Substitutions in a nanobody against prophage P2a protein 33

The target was prophage P2a protein 33 from Bacilli, or possibly one domain of it: MRAQKKPVVIEYEVFQDTVTCFNALQDKLRLDPLRVSYHDPDHPILKIETLEGTMTANIGDYIIKGVRGELYPCKPDIFKQTYDLLD

The starting nanobody was: EVQLVESGGGLVQAGGSLRLSCAASGFTVSDDNIGWYRQAPGKQRVVVASIHENGKTYYPDSVKGRFTISRDNAKNTVYLQMNSLKPEDTAVYYCAKPDREYYQKFHWGQGTQVTVSS

Computed backbone of the complex, before any changes:
């Protein structure tokens, strides 16, 4: 048996270690900048709670807000394979 | 038990300065991300400063250059130095940290009122 997934439009931001990105995370995705860890200062990570547990995003990863408001990280190459940019 | 207690709020003239304190117990301030938030009447609570495990800090553009977060590990206390205060900085200020086990939960202080008169 076969099925095709219905298309949906999502919102996203690319994780960067910049004030502009942190403002967008808070303002657009309602993701608190306090979730960014500098335990390794050369490799900051963003901790994201998902339905499958706490996940991490590295610099350059896409942070996706799904249609139900759920946040999850996505690697750049996977994002480019699975999404078309509308803007 | 995690507790955060703010102090140092009050009434100040525009252009003035205040220093807020956040006394912490039940955890070590150097081991966690800790932030200062503010909530003006009718608005959402927003972060205005954060300090992270390695001392890295974040400030939104609205307060950058005017506010400074710091910590004193010996006193287990986090500070917010607020300079060049403006009437739009009037809000209840909270310190908070994310819970280590429950990602969505934050631990909040009771808040301290800051009022900036023109």

All structures and changes in binding described here were predicted by computation, not measured.

The first mutant carried E53Y in CDR2 of the binder (numbering is sequential along each chain). E53 formed hydrogen bonds with target S37 and the backbone of target Y38. Introducing tyrosine gave a decline in predicted binding, and the starting design remained the parent. The mutant could not be placed reliably on the target, so its contacts were uncertain. A bulky ring may have been unable to reproduce the polar contacts of the flexible glutamate.

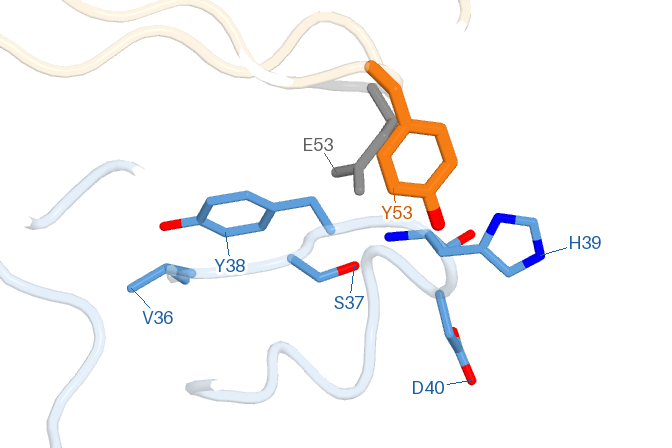
E53Y is overlaid on the parent's pose near target S37, Y38 and H39, with the old side chain gray, the new one orange and target residues blue. Dashes in these pictures mark polar contacts in a single prediction; some don't hold up in repeat predictions, and the text doesn't count them.

Y59R replaced a CDR2 tyrosine that only grazed target V19. The substitution seemed to leave predicted affinity intact and was not carried forward. Arginine made the same marginal contact, suggesting that neither side chain contributed much to the interface.

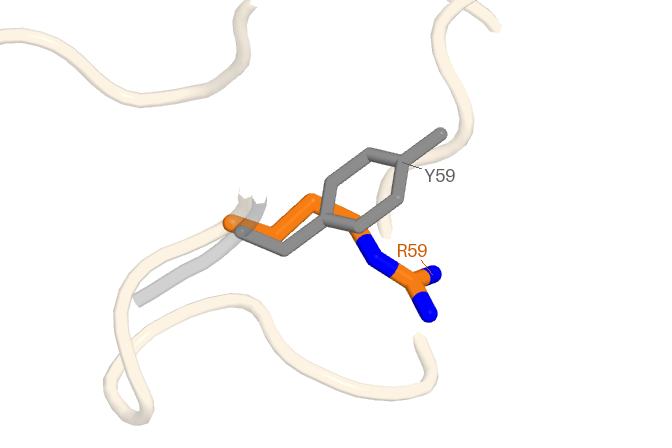
Y59R is shown with no target residue close enough to be drawn.

H52Y changed a CDR2 histidine that lay against target L34, V36 and Y38 and hydrogen-bonded to the V36 backbone. Modelling indicated a much stronger interface, and this mutant became the parent. Tyrosine kept that packing, extended it to target F22 and P33, and bonded to the backbone of P33 instead. Binder E53 gained packing against target Y38, while binder Y37 and S50 lost theirs against target L34, as did binder V47 against target P33. The larger ring probably filled this hydrophobic patch well enough to outweigh those losses.

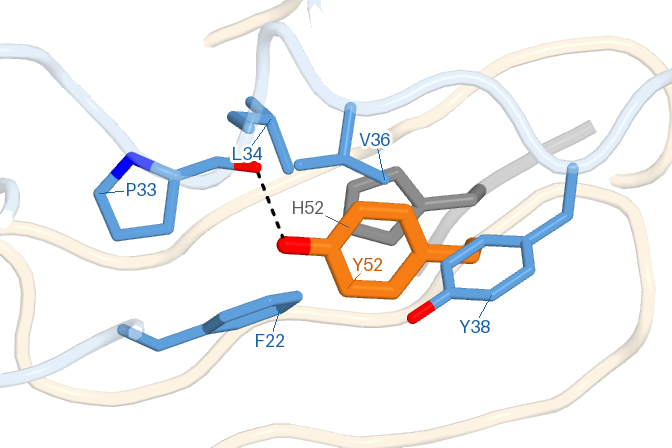
H52Y is shown among target F22, P33, L34, V36 and Y38.

Y58R altered a CDR2 tyrosine that rested on target F22 and P33 and hydrogen-bonded to target N23. Under this substitution the predicted interface became weaker, and the parent was kept. Arginine formed a salt bridge with target D17 and lay along T18, V19 and F22, but no longer engaged P33 or N23. The new charge pair apparently did not make up for the ring's packing and the lost hydrogen bond.

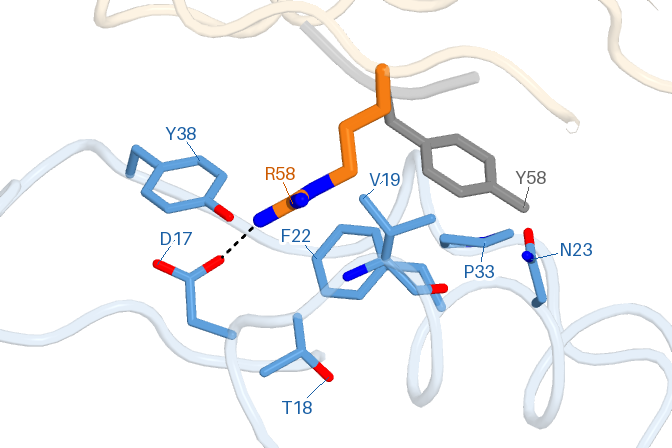
Y58R is shown with target D17, V19, F22, N23 and P33.

F106Y added a hydroxyl to a CDR3 phenylalanine that contacted target D32 and L34. Predicted binding was better than that of the parent, and the substitution was retained alongside H52Y. Tyrosine hydrogen-bonded to target D32 and packed against L34 and R35, although hydrogen bonds from binder Q44 to target R30 and from the binder Q104 backbone to target R35 were lost. The gain probably came from giving the aspartate a polar partner while preserving the ring.

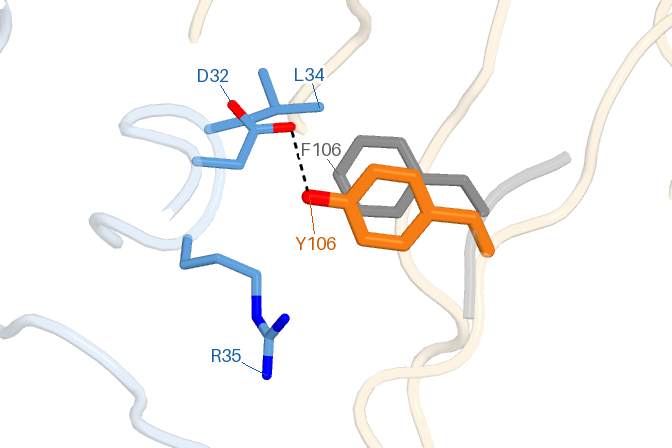
F106Y is shown beside target D32, L34 and R35.

P98I exchanged a CDR3 proline that sat against target L34. Introducing isoleucine improved computed binding, and the parent became H52Y+F106Y+P98I. The new side chain touched target R35 as well as L34. Its branched hydrocarbon probably covered more of the nonpolar surface offered by the leucine and the aliphatic stem of the arginine.

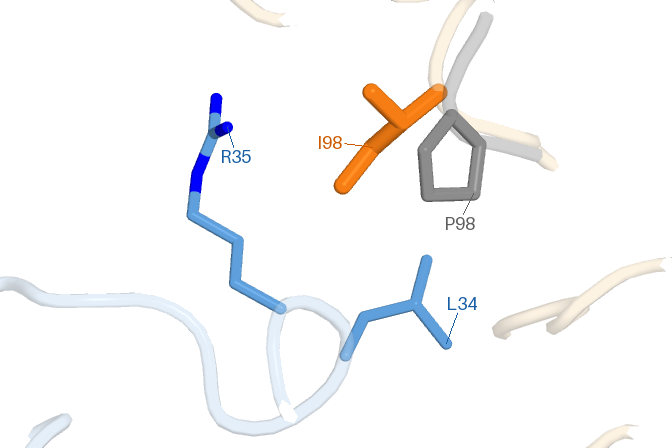
P98I is shown next to target L34 and R35.

I51L involved a CDR2 isoleucine with only a glancing contact to target L34. It appeared to leave modelled affinity about the same, and the parent stood. Leucine was equally peripheral, so moving the branch point probably changed little that the target encountered.

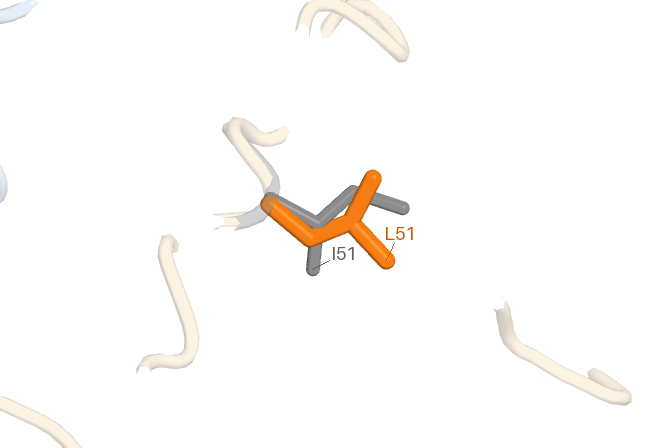
I51L is shown without target residues, none being near enough to draw.

Q104H replaced a CDR3 glutamine that leaned on target E49. The prediction was an interface of about the same strength, and glutamine was kept. Histidine only brushed target R35 and E49, which suggested that close packing at this position mattered little.

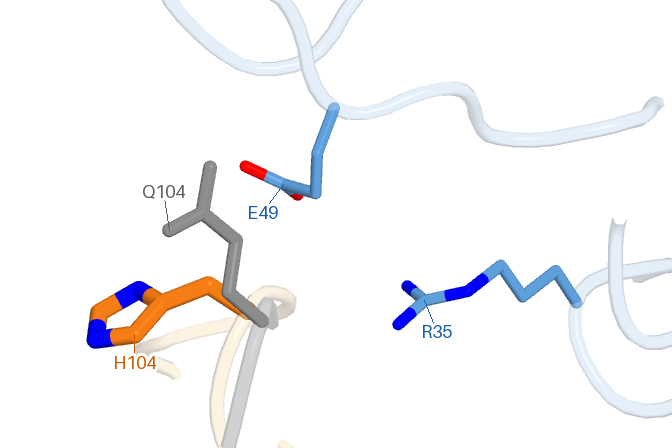
Q104H is shown near target R35 and E49.

I34L changed a binder CDR1 residue that scarcely reached the target's own L34. Under this substitution the computed interface became neither stronger nor weaker, and the parent was unchanged. The contact remained minimal, as might be expected for a conservative exchange at a position that usually faces the nanobody core.

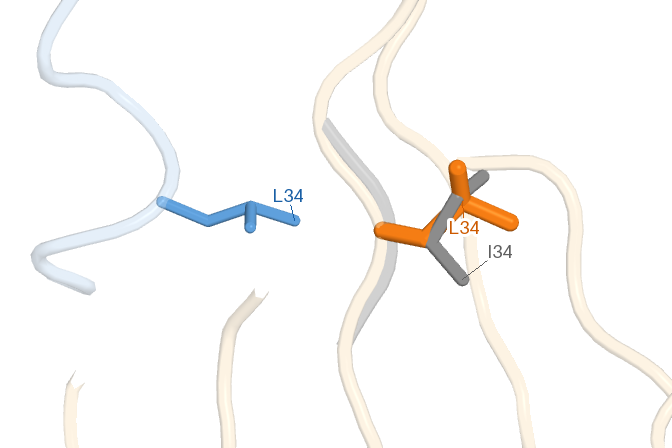
Binder I34L is shown with target L34.

Y58S put serine in place of the CDR2 tyrosine that packed against target F22 and P33 and bonded to N23. Predicted binding was far worse than that of the parent, and the mutant was set aside. Serine touched only target V19, and the binder Y59 backbone took up a hydrogen bond to target N23. Binder Y52 lost its bond to the target P33 backbone and its packing against L34, and binder E53 lost its bond to target S37. Removing the ring seemed to unsettle the wider CDR2 contact surface.

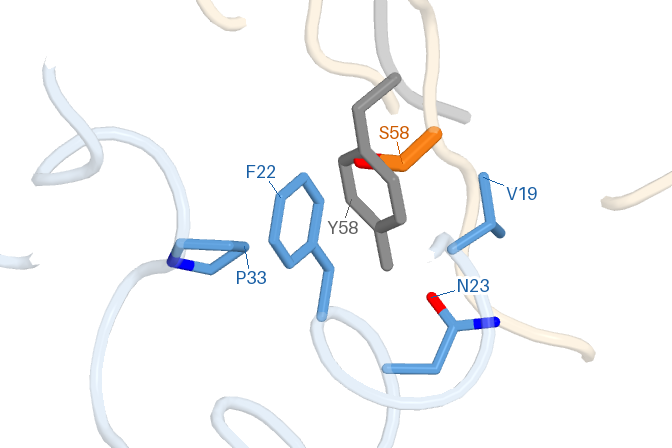
Y58S is shown with target V19, F22, N23 and P33.

N33F replaced a CDR1 asparagine that hydrogen-bonded to the backbone of target L34 and V36 and also packed against L34. Introducing phenylalanine lowered predicted binding, so asparagine stayed. The ring still contacted L34 but made no hydrogen bonds. Elsewhere, binder V47 gained a backbone hydrogen bond to target Q26 and packing against P33, binder Y106 gained contact with target R35, and binder Y103 lost contact with target T54. The likely cost was leaving the target backbone without its polar partner.

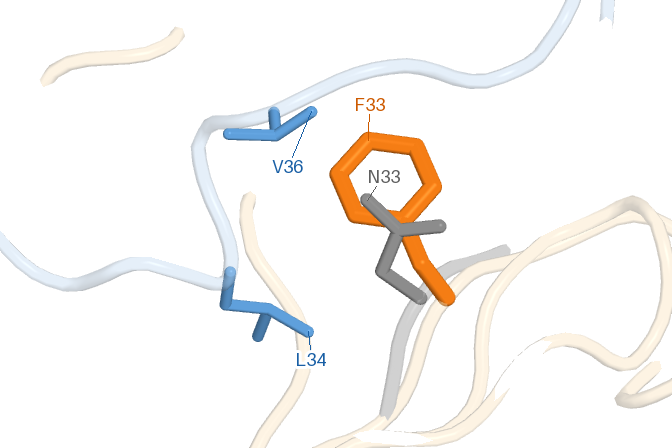
N33F is shown beside target L34 and V36.

S50W placed tryptophan at a CDR2 position where serine made only slight contact with target L34. It appeared to diminish predicted affinity sharply and was not adopted. Tryptophan hydrogen-bonded to target D32 and lay against P33 and L34, but binder Y52 lost its packing against target P33 and binder E53 its bond to target S37. Binder Y58 traded its bond to target N23 for bonds to D17 and Y38 and contact with V19. The large indole probably crowded its neighbours out of more favorable positions.

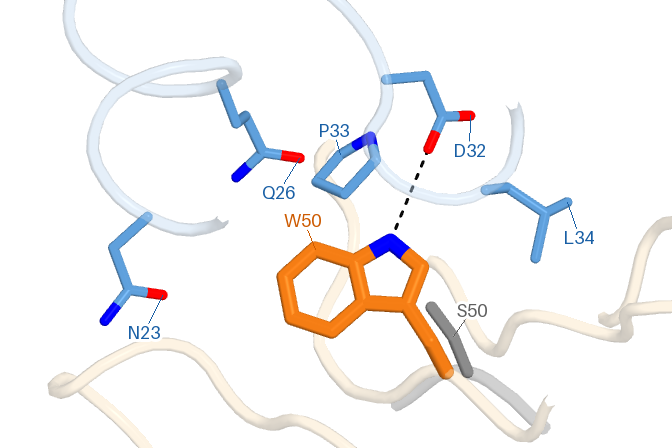
S50W is shown among target N23, Q26, D32, P33 and L34.

Y58I substituted an aliphatic side chain for the tyrosine that engaged target F22, P33 and N23. Modelling indicated a much weaker interface, and tyrosine was retained. Isoleucine contacted target V19 and F22 but not P33 or N23, and the bond from binder E53 to target S37 disappeared. Together with the arginine and serine mutants, this suggested that charge, a hydroxyl or hydrophobicity alone could not replace a ring with a polar tip.

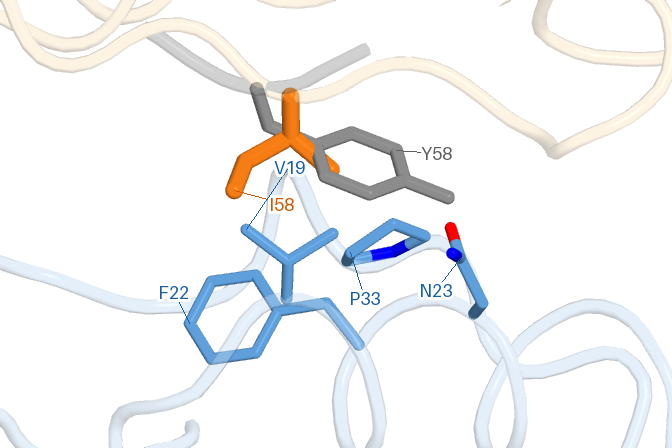
Y58I is shown near target V19, F22, N23 and P33.

K56Y changed a CDR2 lysine that formed a salt bridge with target D17 and both packed against and hydrogen-bonded to target Y38. Under this substitution the modelled interface became weaker, and the parent was kept. Tyrosine preserved only the packing against Y38, and binder E53 again lost its bond to target S37. Removing the positive charge opposite D17 was the most likely cause.

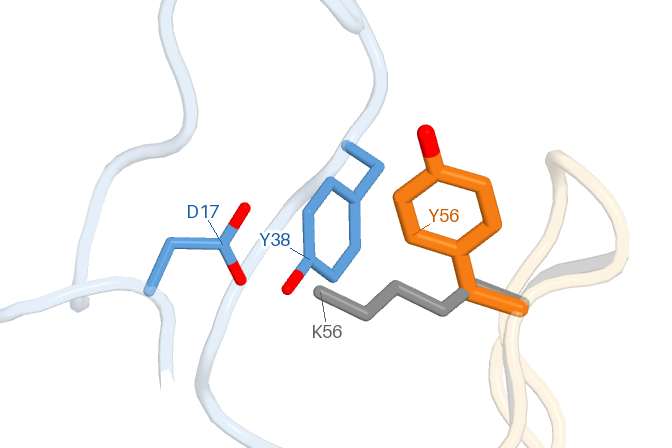
K56Y is shown with target D17 and Y38.

Y106R replaced the CDR3 tyrosine whose contact in the current parent was a hydrogen bond to target D32. Computed binding was worse than that of the parent, which was retained. Arginine formed a salt bridge with D32 but also came close to the positively charged target R35. Binder V47 gained contacts with target Q26 and P33, while binder Y103 lost its packing against target T54. Repulsion from R35 plausibly outweighed the salt bridge, whereas neutral tyrosine could engage D32 without that penalty.

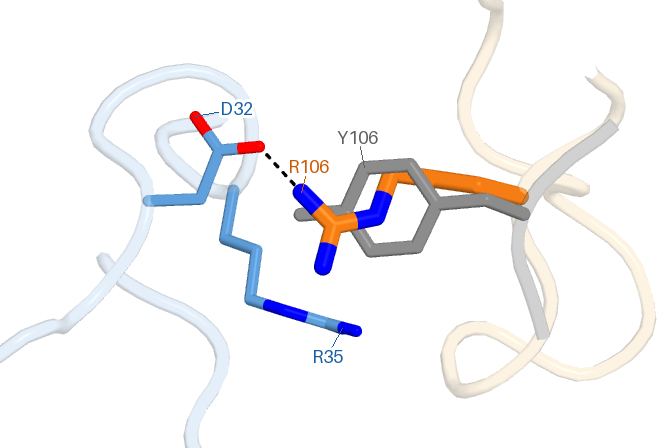
Y106R is shown next to target D32 and R35.

N33W put tryptophan in place of the CDR1 asparagine that touched target L34 and bonded to the backbone of L34 and V36. Introducing it gave a decline in predicted binding, and it was not carried forward. Tryptophan kept the packing and backbone bond at L34 but lost the bond to V36. Binder V47 gained contacts with target Q26 and P33, while binder Y52 lost its packing against P33. As with phenylalanine, a large ring seemed to suit this stretch of backbone less well than a compact amide that can both donate and accept hydrogen bonds.

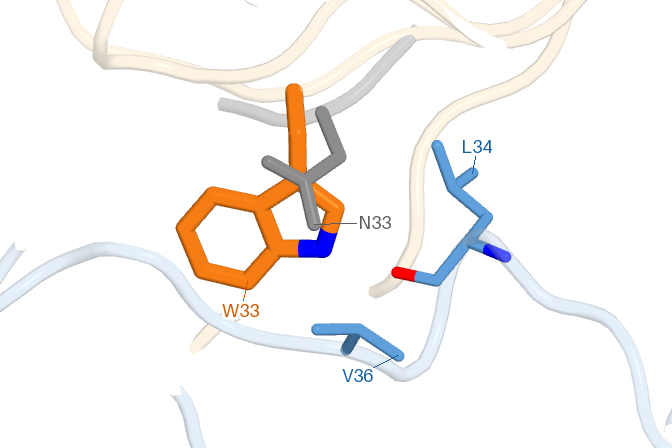
N33W is shown with target L34 and V36.

The best design overall was H52Y+F106Y+P98I, which had a confidently modelled interface and was predicted to bind far better than the starting nanobody. Its sequence was: EVQLVESGGGLVQAGGSLRLSCAASGFTVSDDNIGWYRQAPGKQRVVVASIYENGKTYYPDSVKGRFTISRDNAKNTVYLQMNSLKPEDTAVYYCAKIDREYYQKYHWGQGTQVTVSS

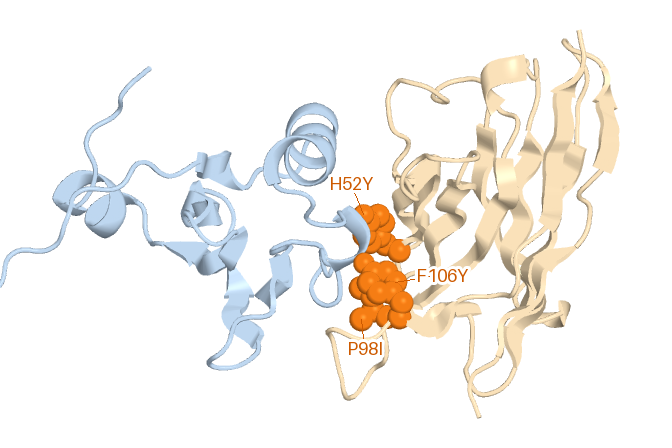
The whole final complex is shown with the target pale blue, the binder pale orange and the side chains of H52Y+F106Y+P98I as orange spheres.

Overall, the predictions favored a binder that covered the hydrophobic surface of target F22, P33, L34, V36 and Y38 while satisfying the polar groups around it. In CDR2 this meant tyrosines at 52 and 58, each combining ring packing with a hydrogen bond, lysine at 56 opposite target D17 and, less certainly, glutamate at 53 beside target S37. In CDR1 they favored a small amide at 33 against the target backbone, and in CDR3 a branched hydrophobic residue at 98 over target L34 and R35 and a neutral aromatic donor at 106 for target D32. The substitutions tried at binder positions 34, 51, 59 and 104 made little difference. The predictions argued against bulk at binder position 50, aromatic rings at 33, 53 or 56, loss of the tyrosine at 58, and a positive charge at 106 next to target R35.